A nanobody against an acidic helical surface of a nucleotidyltransferase substrate-binding family protein

The site on this nucleotidyltransferase substrate-binding family protein posed a problem of mixed chemistry. Its helices and both chain ends placed nonpolar side chains among numerous carboxylates, so a binder had to cover hydrophobic surface without stranding charged groups away from water. All structures and outcomes described here were computed with a model rather than measured.

Target sequence: MKKLDNFANCLDILKQADFELADSNDIYRMGVVGQFNLTFELAWKALQEVLRMHGVEGAETGSPREILQVGYKVGFVNDSSVWLLMLKKRNTSIHIYNEEEIDELIVFIRDSFIPAFTDLEETLQEKLIEVDEW

Starting nanobody sequence: QVQLVESGGGLVQAGGSLRLSCAASGSISKNAPFGWYRQAPGKQRELVAAIAYYGKAKYADSVKGRFTISRDNAKNTVYLQMNSLKPGDTAVYYCNLIELDDGERYHYWGQGTQVTVSS

Residues were numbered sequentially along each chain, without an antibody numbering scheme. In the starting complex, the nanobody's CDR1 lay along the target's N-terminal region, CDR2 faced the C-terminal helix, and CDR3 reached target Met1 and the stretch from Glu49 to Met53. Each mutant was made from, and compared with, the best design so far, termed the template.

The predicted effect of D101P on binding was detrimental. Asp101 in CDR3 had only grazed target Met1 and Glu49, and the mutant gave no reliable pose. Proline removes a backbone NH and restricts the chain, which may have disturbed the neighboring binder residues Leu100 and Asp102, both hydrogen-bonded to the target through their backbones.

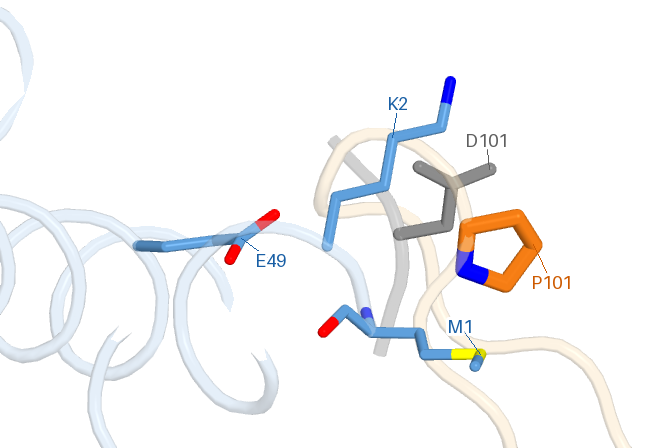
D101P laid onto the template's pose near Met1, Lys2 and Glu49, with the old side chain gray, the new one orange and target residues blue. Only one of the repeated predictions is pictured each time, with dashes for its possible hydrogen bonds; only those that persist from model to model count as bonds in the text.

At the next CDR3 position, D102Y lowered predicted binding. Asp102 had formed a backbone hydrogen bond to target Glu49, whereas the tyrosine mutant could not be placed with confidence. Because that bond did not involve the side chain, the contacts left the result unexplained, although an uncharged ring may have suited this loop poorly.

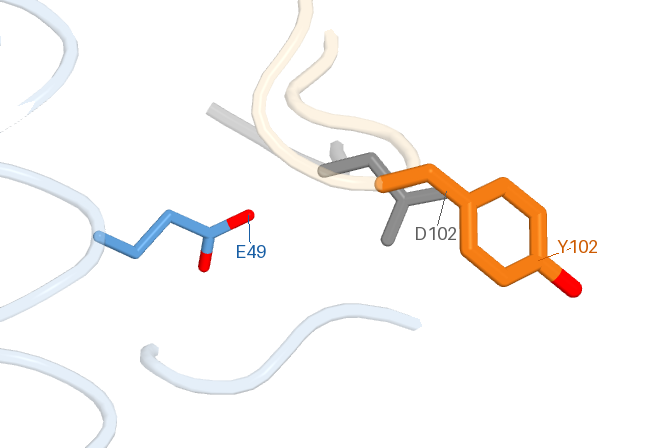
D102Y shown with target Glu49.

In the model, A52P probably made no difference to binding. Ala52 in CDR2 had rested against target Gln125, and proline reached Ile129 as well. However, binder Lys56 lost its packing and salt bridge with target Glu126. The gain and loss may have cancelled, and alanine was retained.

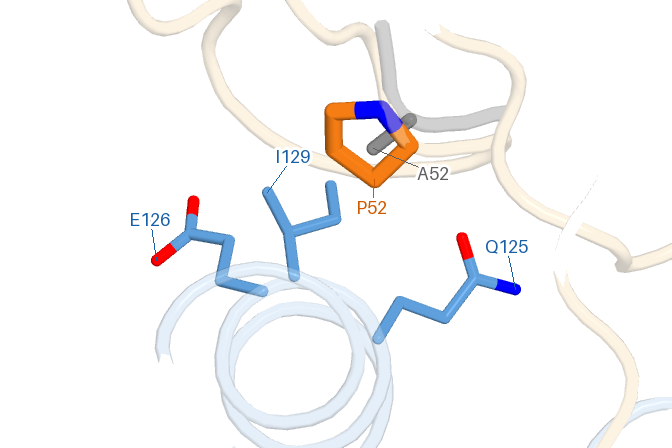
A52P beside target Gln125, Glu126 and Ile129.

With D102L, the nanobody likely ranked below the template in predicted binding. As with tyrosine, no dependable pose emerged, so the fate of the backbone bond to target Glu49 was unknown. Both replacements had removed a carboxylate, suggesting that this CDR3 position favored an acidic group over added nonpolar surface.

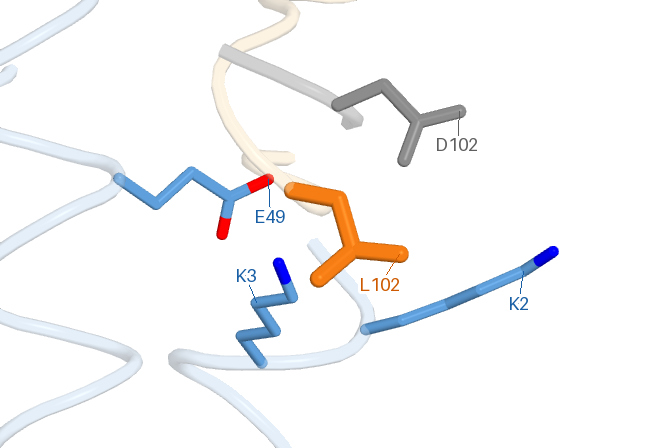
D102L superimposed on the template's pose, with target Lys2, Lys3 and Glu49.

The I98M mutant was predicted to bind the target far better. Ile98 in CDR3 had made no persistent contact, but methionine packed against target Met1, Met53, Leu128 and Trp134. Binder Pro33 also gained contact with Met1 and Trp134, and framework Tyr37 hydrogen-bonded to the Trp134 backbone, while Leu100 lost contact with target Leu128. The longer, unbranched side chain apparently reached a hydrophobic cluster that isoleucine could not. This mutant became the template.

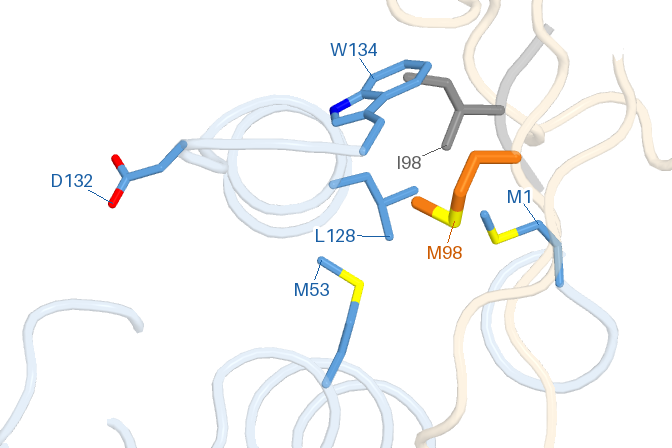
I98M among target Met1, Met53, Leu128, Asp132 and Trp134.

The affinity of the I51L mutant was estimated to be far lower than that of the template. Ile51 in CDR2 had scarcely met target Ile129, yet the mutant yielded no trustworthy pose. Direct contacts could not account for so large a change. This position usually points into the nanobody core, so altered branching may have unsettled the support for CDR2.

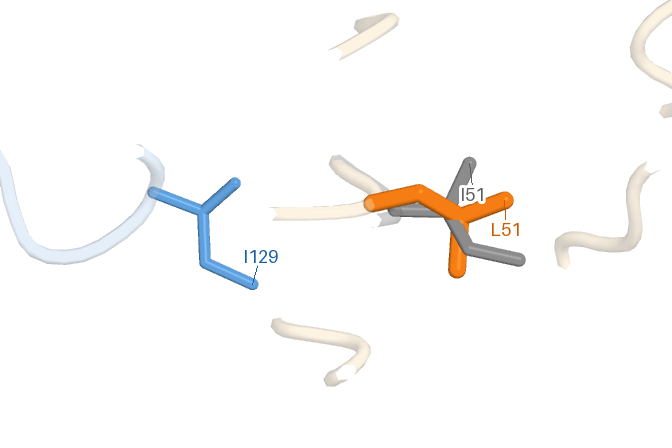
I51L overlaid on the template's pose near target Ile129.

The computed effect of K58H on binding was unfavorable. Lys58 in CDR2 had lain against target Ile129 and hydrogen-bonded to the backbone of Val131. Histidine only brushed Ile129, and binder Tyr53 lost its backbone bond to target Gln125. The shorter, largely neutral imidazole presumably could not replace a flexible chain that offered both nonpolar surface and a distant amine.

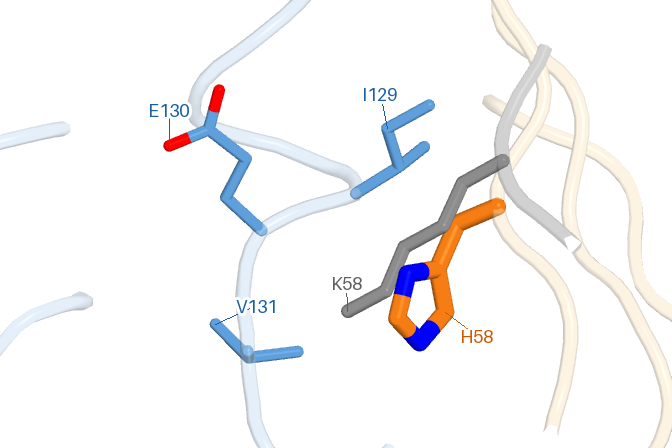
K58H alongside target Ile129, Glu130 and Val131.

In CDR1, N31T raised predicted binding. Asn31 had packed against target Leu4, Asp5 and Gln125, with hydrogen bonds to the latter two. Threonine kept the Leu4 contact and both the backbone and side-chain bonds to Asp5, but released Gln125, which gained a backbone bond from binder Tyr54. Binder Pro33 and Met98 lost contact with target Met1. The contacts did not clearly explain the improvement, though a compact hydroxyl and methyl may have fitted well beside Asp5 and Leu4. The edit was carried forward with I98M.

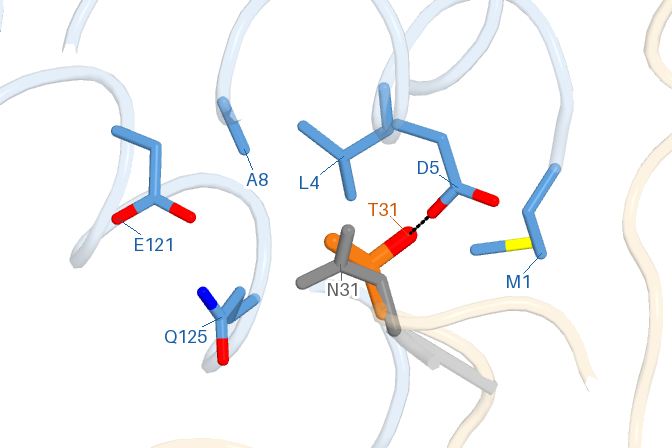
N31T with target Met1, Leu4, Asp5, Ala8, Glu121 and Gln125.

R105P probably left modelled binding unchanged. Arg105 in CDR3 had packed against target Met53 and hydrogen-bonded to the Glu133 backbone, whereas proline kept only a marginal contact with Met53. Elsewhere, binder Pro33 and Met98 regained target Met1, and Asn96 met target Trp134. Binder Leu100 lost target Val50, while Asp101 no longer sat close to the like charge of target Glu49. These shifts seemed to balance, and arginine was kept.

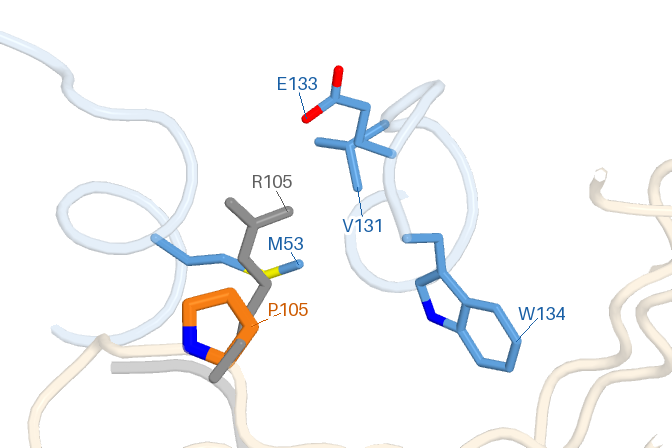
R105P near target Met53, Val131, Glu133 and Trp134.

With D102E, the nanobody likely ranked alongside the template in computed binding. In this template, Asp102 made backbone hydrogen bonds to target Glu49 and Arg52 and a salt bridge with Arg52, and glutamate preserved all of them. Together with the tyrosine and leucine mutants, made on the starting design, this suggested that charge mattered more than exact length. Aspartate remained in place.

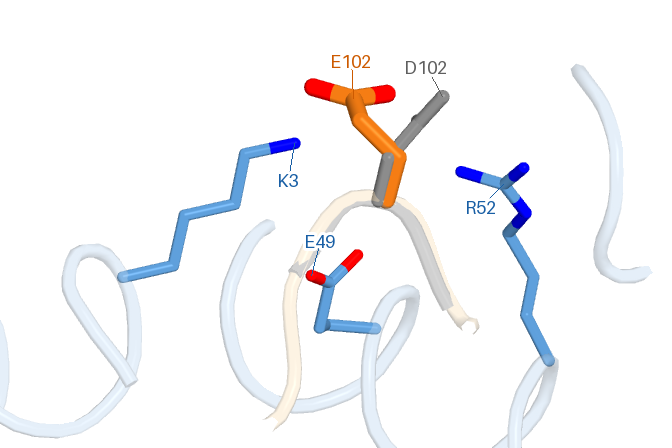
D102E with target Lys3, Glu49 and Arg52.

The Y54L mutant was expected to bind the target better. Tyr54 in CDR2 had packed against target Glu122 and Gln125 and made a backbone hydrogen bond to Gln125. Leucine lacked that bond but extended the packing to Glu121. A smaller aliphatic group may have fitted more closely against the methylene portions of these polar side chains. The template now carried N31T/Y54L/I98M.

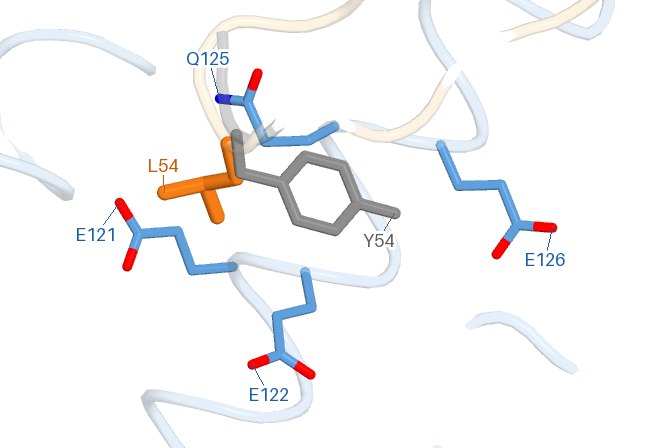
Y54L against target Glu121, Glu122, Gln125 and Glu126.

The affinity of the A57T mutant was estimated to be close to that of the template. Alanine and threonine at this CDR2 position both made only glancing contact with target Ile129. The added hydroxyl and methyl apparently found no partner, and the edit was not adopted.

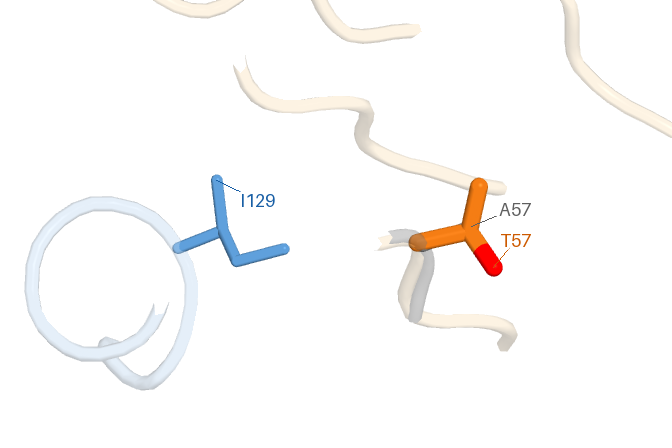
A57T near target Ile129.

The effect of K30A on modelled binding was detrimental. Lys30 in CDR1 had made a backbone hydrogen bond to target Asp5, a hydrogen bond to Asn9 and a salt bridge with Asp12. Alanine retained only the backbone bond. With no other contact changing, the loss most plausibly reflected removal of the amine from this acidic helix face.

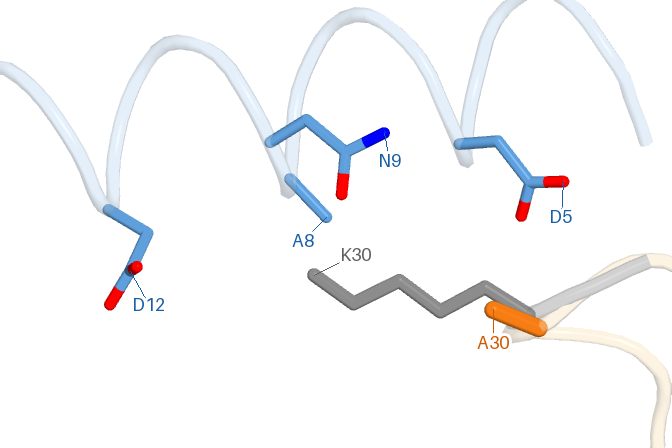
K30A facing target Asp5, Ala8, Asn9 and Asp12.

Within CDR3, L100T lowered computed binding. Leu100 had paired its backbone with that of target Met1 and packed against Met1, Glu49, Val50 and Met53. Threonine kept only the packing with Met1 and Met53. New hydrogen bonds from binder Ser29 and Thr31 to the Met1 backbone, and from the Leu54 backbone to target Gln125, did not compensate. Threonine was probably too short and polar to fill this largely hydrophobic patch.

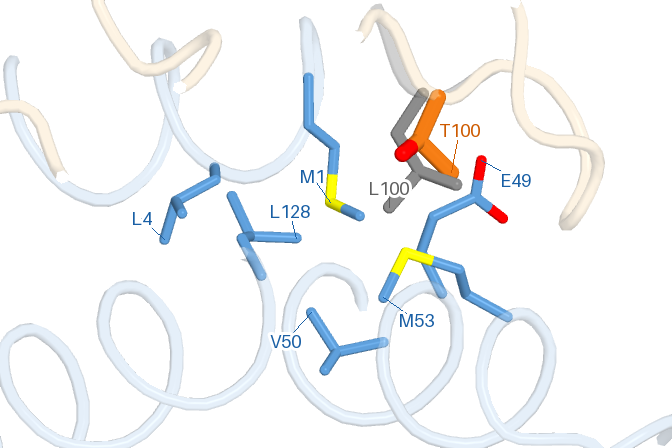
L100T among target Met1, Leu4, Glu49, Val50, Met53 and Leu128.

According to the model, K30H probably impaired binding. Unlike alanine, histidine preserved the hydrogen bond to target Asn9, and it packed against Asp5, but the backbone bond to Asp5 and the salt bridge with Asp12 were gone. Binder Ser29 gained a bond to Asp5, while Glu99 lost its bond to the target Met1 backbone. Both replacements of Lys30 thus forfeited the Asp12 ion pair, pointing to a need for a long, positively charged side chain.

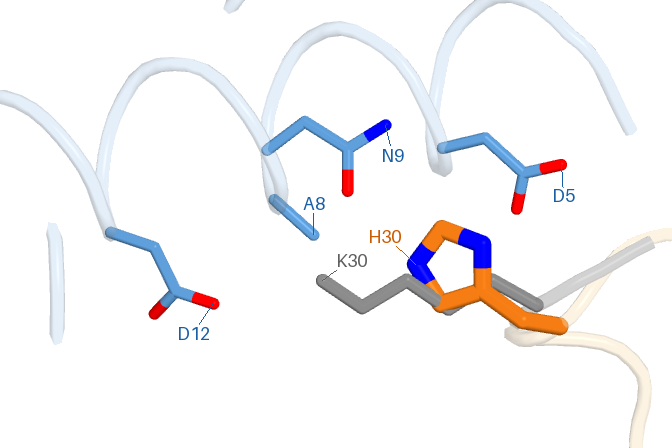
K30H opposite target Asp5, Ala8, Asn9 and Asp12.

With Y53K, the nanobody likely fell below the template in predicted binding. Tyr53 in CDR2 had made a backbone hydrogen bond to target Gln125, which lysine barely reached. Binder Leu54 gained a backbone bond to Gln125 but lost target Glu121. Binder Ser29 and Lys30 gained contacts with target Asp5 and Ala8, respectively, while Thr31 lost its packing on Asp5 and Glu99 its bond to target Met1. These scattered changes suggested that the ring had helped position the loops, a role that added positive charge did not replace.

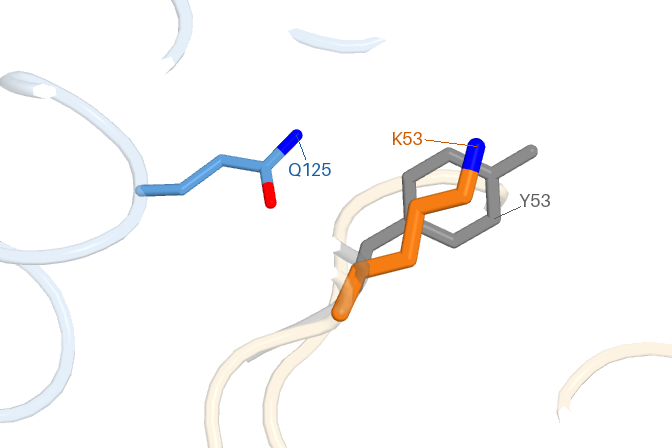
Y53K beside target Gln125.

The A32Y mutant was predicted to bind the target far worse. Ala32 in CDR1 had hardly contacted target Met1, whereas tyrosine hydrogen-bonded to its backbone and packed against target Leu128. However, binder Ser29 lost contact with Met1, and Lys30 lost its salt bridge with target Asp12. The bulky ring may have displaced CDR1, at a cost well beyond the value of its new contacts.

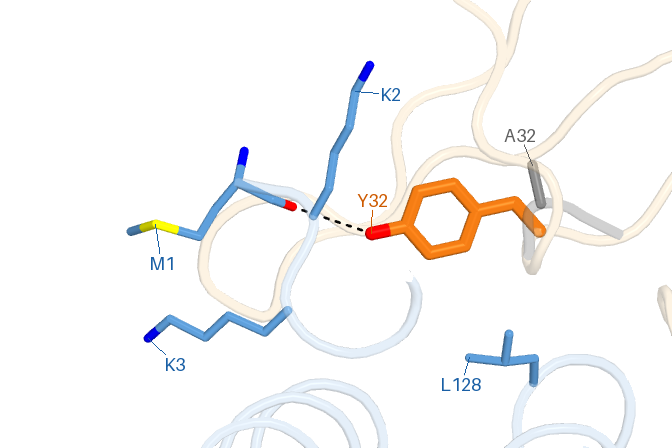
A32Y with target Met1, Lys2, Lys3 and Leu128.

The best design overall was N31T/Y54L/I98M, which had a confidently modelled interface and was predicted to bind far better than the starting nanobody.

Final sequence: QVQLVESGGGLVQAGGSLRLSCAASGSISKTAPFGWYRQAPGKQRELVAAIAYLGKAKYADSVKGRFTISRDNAKNTVYLQMNSLKPGDTAVYYCNLMELDDGERYHYWGQGTQVTVSS

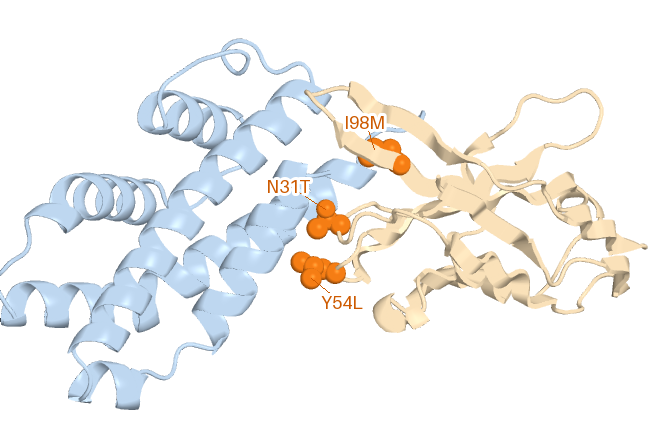
The final complex, with the target pale blue, the binder pale orange and the side chains that differ from the start as orange spheres.

Taken together, the predictions favored a binder that reached the target's hydrophobic residues with well-fitted nonpolar side chains. Methionine at binder position 98 gave the largest gain and, in the final complex, lay against target Leu128 and Trp134, as did binder Pro33. Leucine at position 100 covered target Met1, Val50 and Met53, and leucine at 54 suited the helix face formed by target Glu121, Glu122 and Gln125. Around this core, the model preferred threonine at 31 beside target Asp5, lysine at 30 for target Asn9 and Asp12, lysine at 58 reaching past target Ile129, and either acidic residue at 102 opposite target Arg52.

The predictions disfavored shortening those lysines, placing a small polar residue at 100, or exchanging the acid at 102 for a hydrophobic group. They also favored keeping binder Ala32, Ile51, Tyr53 and Asp101, whose side chains made little direct contact but may have maintained the shape of the loops. Positions 52, 57 and 105 tolerated the edits tested without a predicted benefit.